# Mutating a nanobody against a ChrR-like cupin protein

Our target is a ChrR-like cupin domain-containing protein from Actinomycetes.

Target sequence: MKEEREFFPTGDIAWEVVEGIEQRVLSIDNADGTLTRLARWPAGTTSGVDVIQHDYVEEVYLFEGELTDLTLEQTFHPGDYACRPPGMPHGPYTTVNGCLMLEIRYSAR

Starting nanobody sequence: QLQLVESGGGLVQAGGSMRLSCAASRNIRYFIVGWHRQAPGKQRELVAKIASGSADYADSVKGRFTISRDNTKNTVYLQMNSLKVEDTAVYYCAADPGMGRGPYWGQGTQVTVSS

Every structure and outcome here is a computed prediction, untested by experiment.

Mutant 1. For S54R with G100H, the model expects binding to fall. In the binder's CDR2, arginine keeps serine's contacts and adds a hydrogen bond to target S107. In CDR3, where glycine only grazes the target, histidine packs against target W41, I52 and Y93 and bonds to R84. But binder R29 loses its salt bridge to target E16, which may offset those gains. The starting design remains our incumbent, the best so far.

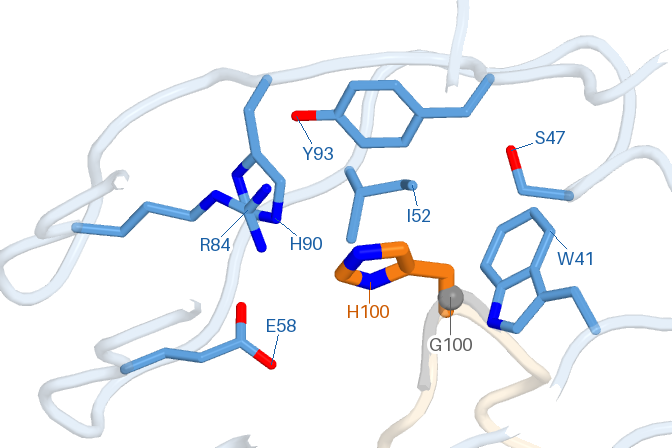
G100H near target W41, I52, R84 and Y93, with the old side chain gray, the new one orange and the target blue. These views use one predicted model apiece and draw its polar contacts as dashes; a bond that most other predictions lack is treated as absent in the text.

Mutant 2. With G53S and M99L in place, the binder is predicted to outperform the incumbent. In CDR2, glycine's backbone bond to target N30 gives way to serine's hydrogen bonds with the backbone of target A31. In CDR3, leucine keeps methionine's packing against target V18, I21, Q23 and R37, giving up A39. Firmer CDR2 pairing or a less flexible hydrophobic side chain could be responsible. We carry both forward.

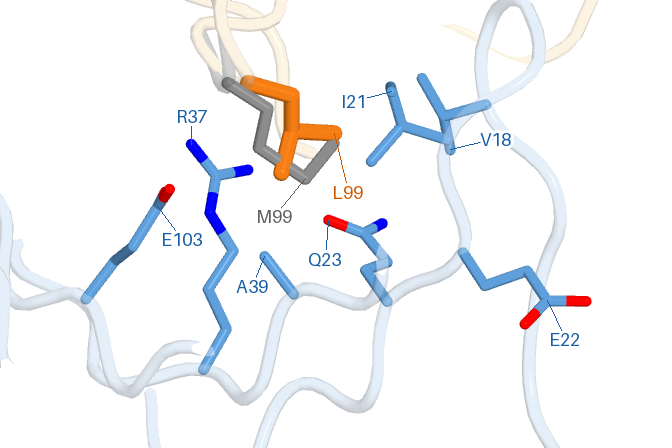
M99L among target V18, I21, Q23 and R37.

Mutant 3. The modelled affinity of the Y30E, I32Y mutant comes out behind the incumbent's. Both sit in CDR1. Tyrosine at 32 keeps isoleucine's packing against target Y56 and R105 and adds hydrogen bonds. Glutamate at 30, though, abandons the hydrophobic target residues V25 and I28 and brings its charge near target E16, a plausible source of repulsion.

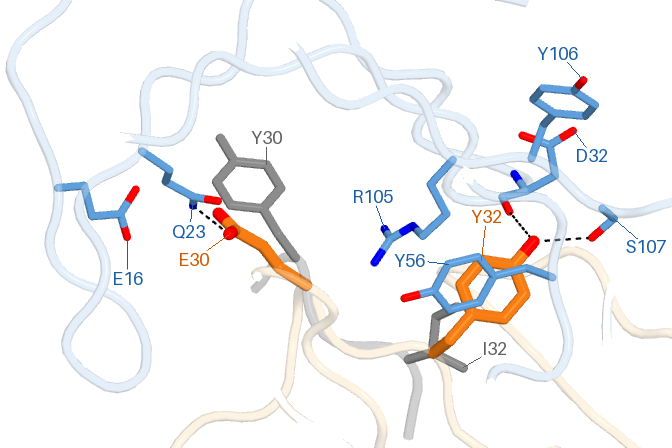
Y30E and I32Y with target E16, Q23, Y56 and R105.

Mutant 4. What happens to predicted binding with G98Q and Y104T is that it goes down sharply. In the incumbent's CDR3, G98 skims target R37 and Y56, while Y104 packs against and hydrogen-bonds to target E19. The mutant cannot be placed reliably, so crowding at 98 and lost contact at 104 are only guesses.

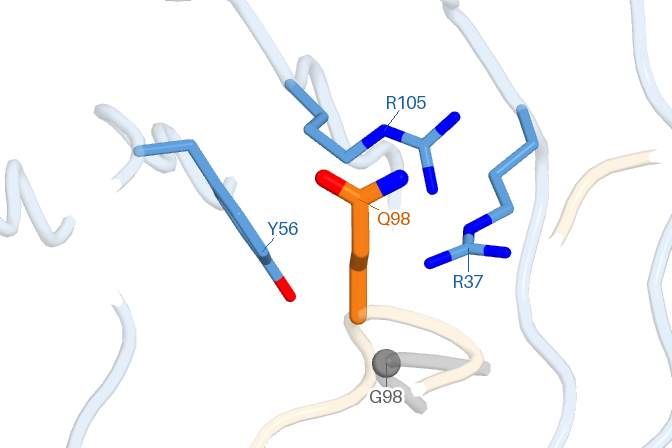
G98Q laid onto the earlier design's pose, near target R37, Y56 and R105.

Mutant 5. The predicted effect of R26Y with L99Y is that binding gets much weaker. Tyrosine at 26, in CDR1, hydrogen-bonds to target E19, which the incumbent's arginine hardly reaches. Tyrosine at 99 bonds to target Q23 and R37 but leaves V18, and binder R101 comes off target I21. New polar contacts may be poor payment for hydrophobic packing.

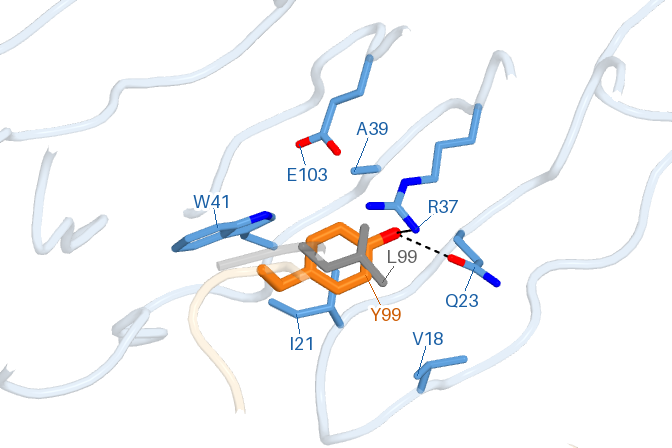
L99Y among target V18, I21, Q23 and R37.

Mutant 6. For S52L, L99M and G100P, the model expects binding to fall steeply. The incumbent's S52 rests against target N30 and A31 and bonds to the backbone of G33. Leucine has no hydroxyl to offer there, methionine undoes our earlier change at 99, and proline restricts the CDR3 backbone. Without a trustworthy pose, we cannot tell which matters.

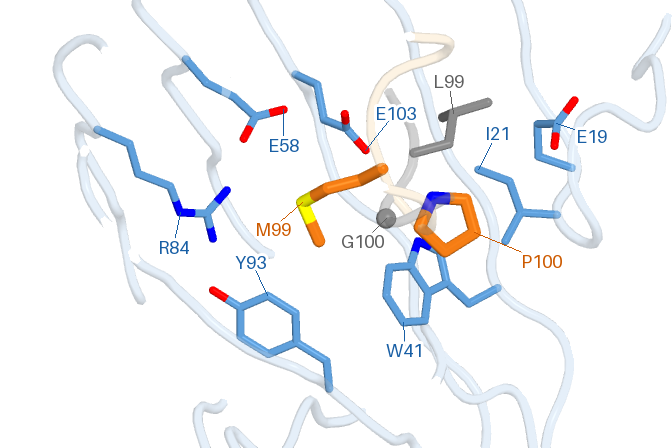
L99M and G100P with target I21, W41, R84 and E103.

Mutant 7. With N27I and R101E in place, the binder is predicted to underperform the incumbent badly. Binder N27 only brushes target E16, but binder R101 lies against target E19 and I21 and bonds to the backbones of E19 and T46. Glutamate there might repel target E19, though no dependable pose emerges to show it.

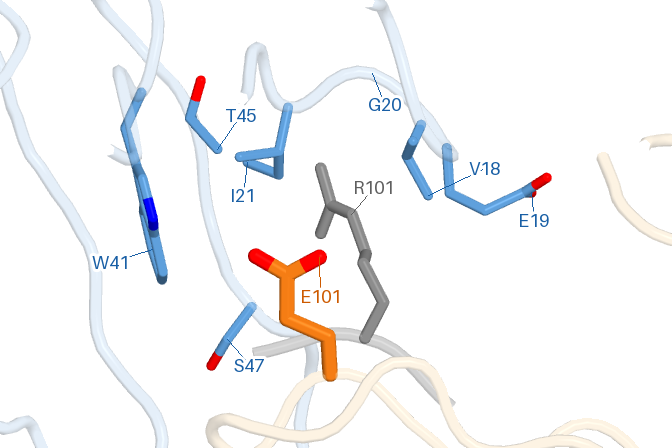
R101E laid onto the earlier design's pose, near target E19 and I21.

Mutant 8. Set against the incumbent, the computed affinity of the L99M, G100S mutant comes out behind. Methionine trades target Q23 for A39, and serine, unlike glycine, reaches target R84 and Y93. Binder S52 meanwhile slips off target A31. These contacts don't clearly explain the loss.

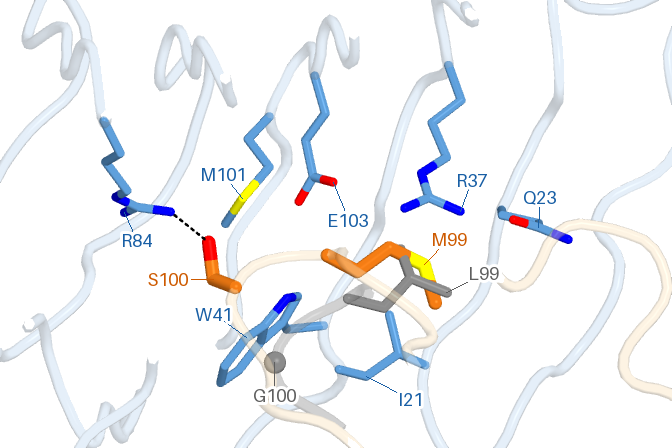
L99M and G100S with target I21, R37, R84 and E103.

Mutant 9. With I32W, R101Y and Y104E, predicted binding goes a long way down. This puts a bulky ring where isoleucine meets target Y56 and R105, and replaces both CDR3 partners of target E19, one with a like charge. Crowding and repulsion are plausible, but the mutant's placement is too uncertain to say.

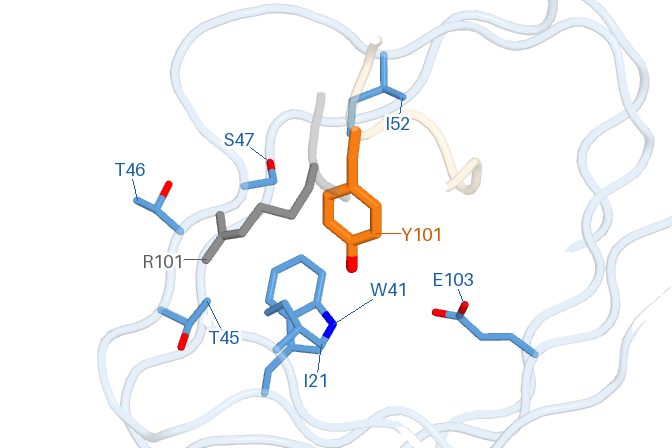
R101Y laid onto the earlier design's pose, near target I21, W41 and S47.

Mutant 10. The expected effect of A51G with G100F is that binding gets far weaker. Both original residues make only glancing contact, A51 with the target loop around D32 and G100 with target W41, S47 and I52. Phenylalanine may not fit this part of CDR3, but the model settles on no convincing complex.

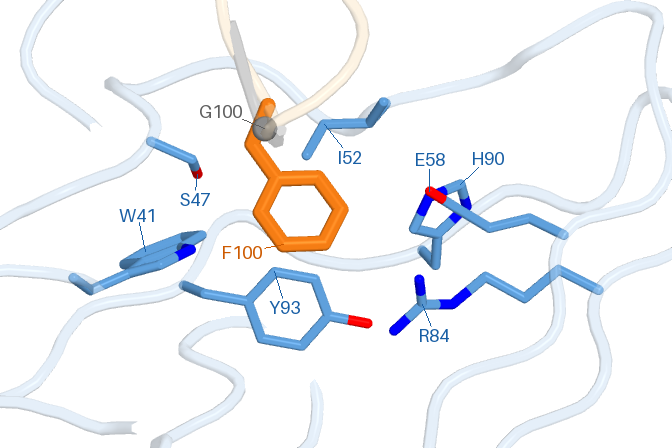
G100F with target W41, S47, I52 and Y93.

Mutant 11. For S52G with R101L, the model expects binding to rise. Glycine gives up serine's packing and its bond to target G33. Leucine loses arginine's hydrogen bonds but stays against target E19 and I21 and adds S47. Binder G100 gains a backbone bond to target S47, while binder Y104 loses its bond to target E19. Perhaps a compact hydrophobic residue seats CDR3 better. Both mutations join the incumbent.

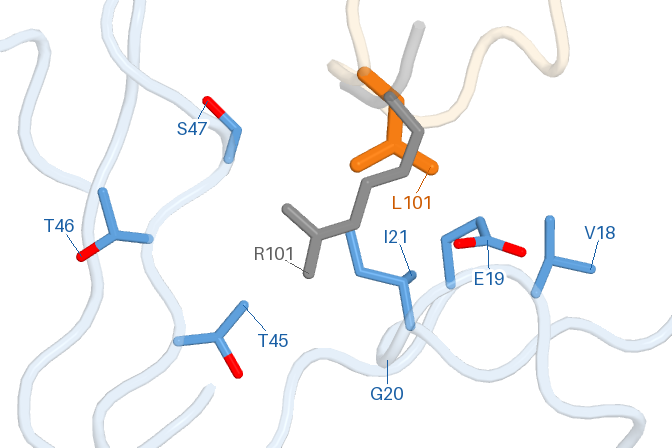
R101L beside target E19, I21 and S47.

Mutant 12. With I32Q and G52H in place, the binder is expected to underperform the incumbent. Glutamine keeps isoleucine's contact with target Y56 but loses R105. Histidine engages target N30, which glycine scarcely meets, yet binder S53 loses a backbone bond to that same residue. Either loss could be the cost.

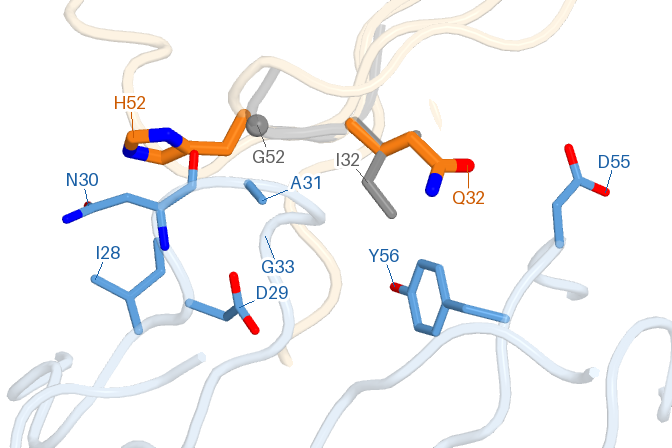
G52H and I32Q with target N30, A31 and Y56.

Mutant 13. The predicted affinity of the R26K, L99M, L101W mutant trails the incumbent's. Lysine preserves the salt bridge that arginine now makes with target E19, and methionine keeps leucine's partners and adds others. Tryptophan, however, leaves target E19 for T45 and T46, and binder K49 swaps its salt bridge with target D55 for a backbone contact. The bulkier CDR3 may be shifting the binder.

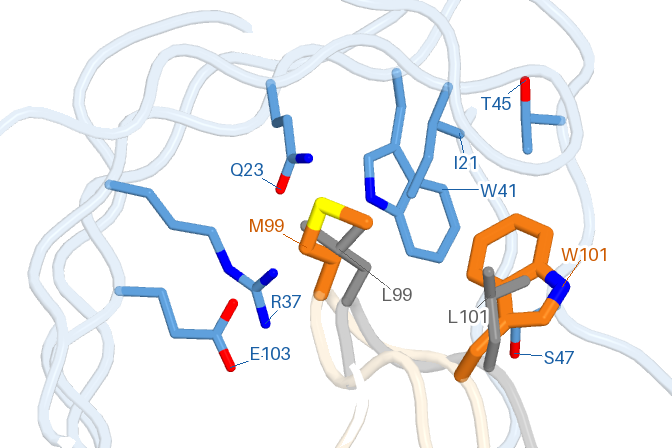
L99M and L101W with target I21, R37, T45 and S47.

Mutant 14. What happens with D96N and L99F is that modelled binding drops sharply. In CDR3, aspartate's light touch on target H54 and Y56 disappears. Phenylalanine trades target Q23 for A39 and E103, and binder G100 loses its bond to target S47. As with tyrosine, a ring at 99 may unsettle its neighbours.

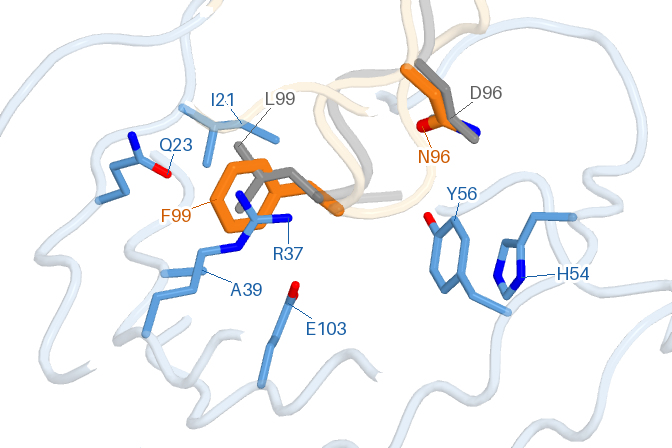
L99F and D96N with target R37, A39, H54 and Y56.

Mutant 15. The predicted effect of Y30R with Y104F is that binding gets weaker. Arginine keeps tyrosine's packing against target V25 and I28, and phenylalanine still lies against target E19. The contacts offer no explanation, although a charged side chain may suit that hydrophobic patch less well.

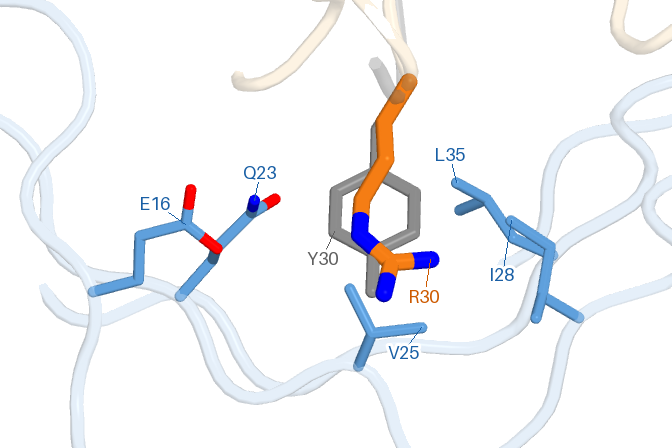
Y30R beside target V25, I28 and L35.

Mutant 16. For A55G, P97L and P103D, the model expects binding to rise. Binder positions 55 and 103 make no lasting target contact before or after. At 97, in CDR3, proline's backbone bond to target R37 gives way to leucine packing against target V18 and E19. Binder R26 moves its salt bridge from target E19 to E16 and bonds to the backbone of V17, while binder D96 settles against target Y56. The added packing is an attractive explanation, but we cannot separate the mutations. We keep all three.

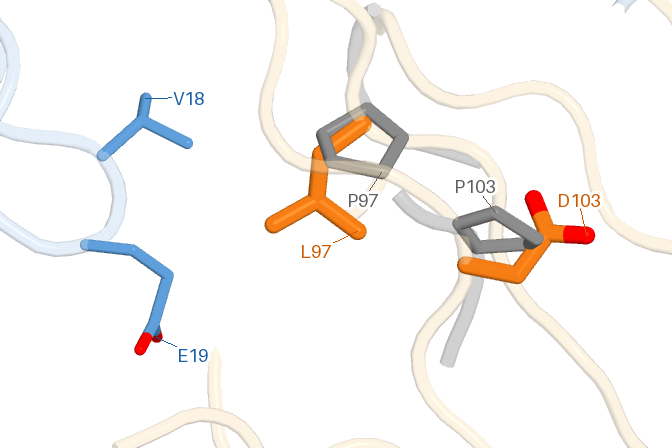
P97L and P103D with target V18 and E19.

Mutant 17. With R26W and L99Q in place, the binder is predicted to underperform the incumbent. Tryptophan forfeits arginine's links to target E16 and V17. Glutamine leaves leucine's site for target W41, M101 and E103, and binder L97 and L101 both come off target V18. The hydrophobic cluster appears to loosen.

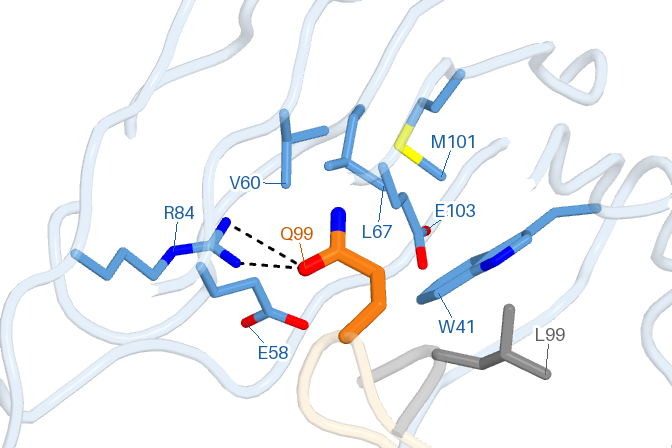
L99Q near target W41, R84, M101 and E103.

Our best design is therefore mutant 16, which carries S52G, G53S, A55G, P97L, M99L, R101L and P103D. It is predicted to bind far better than the starting nanobody, with a confidently modelled interface.

Final sequence: QLQLVESGGGLVQAGGSMRLSCAASRNIRYFIVGWHRQAPGKQRELVAKIAGSSGDYADSVKGRFTISRDNTKNTVYLQMNSLKVEDTAVYYCAADLGLGLGDYWGQGTQVTVSS

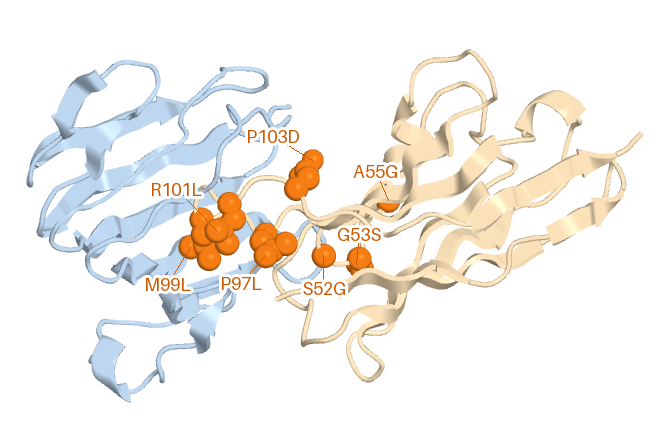
The final complex, with the target pale blue, the binder pale orange and side chains that differ from the start as orange spheres.

So what does this target want? Mutations always arrive together here, so each preference is an inference. The predictions favor compact hydrophobic side chains in CDR3: leucines at 97, 99 and 101, gathered around target V18 and I21. They favor glycine at 100, whose backbone bonds to target S47, with binder D96 against target Y56 and binder Y104 against target E19.

In CDR1, they favor arginine at 26 for target E16, tyrosine at 30 over target V25, I28 and L35, and isoleucine at 32 against target Y56 and R105. In CDR2, they favor lysine at 49 opposite target D55, and small residues at 52 through 54, where the serines pair backbones with the target loop at N30 and A31.

They disfavor designs with aromatic or polar residues at binder position 99, anything larger than glycine at 100, a charge at 30, or glutamate facing target E16 or E19. Above all, they suggest we should avoid trading well-fitted packing for extra hydrogen bonds.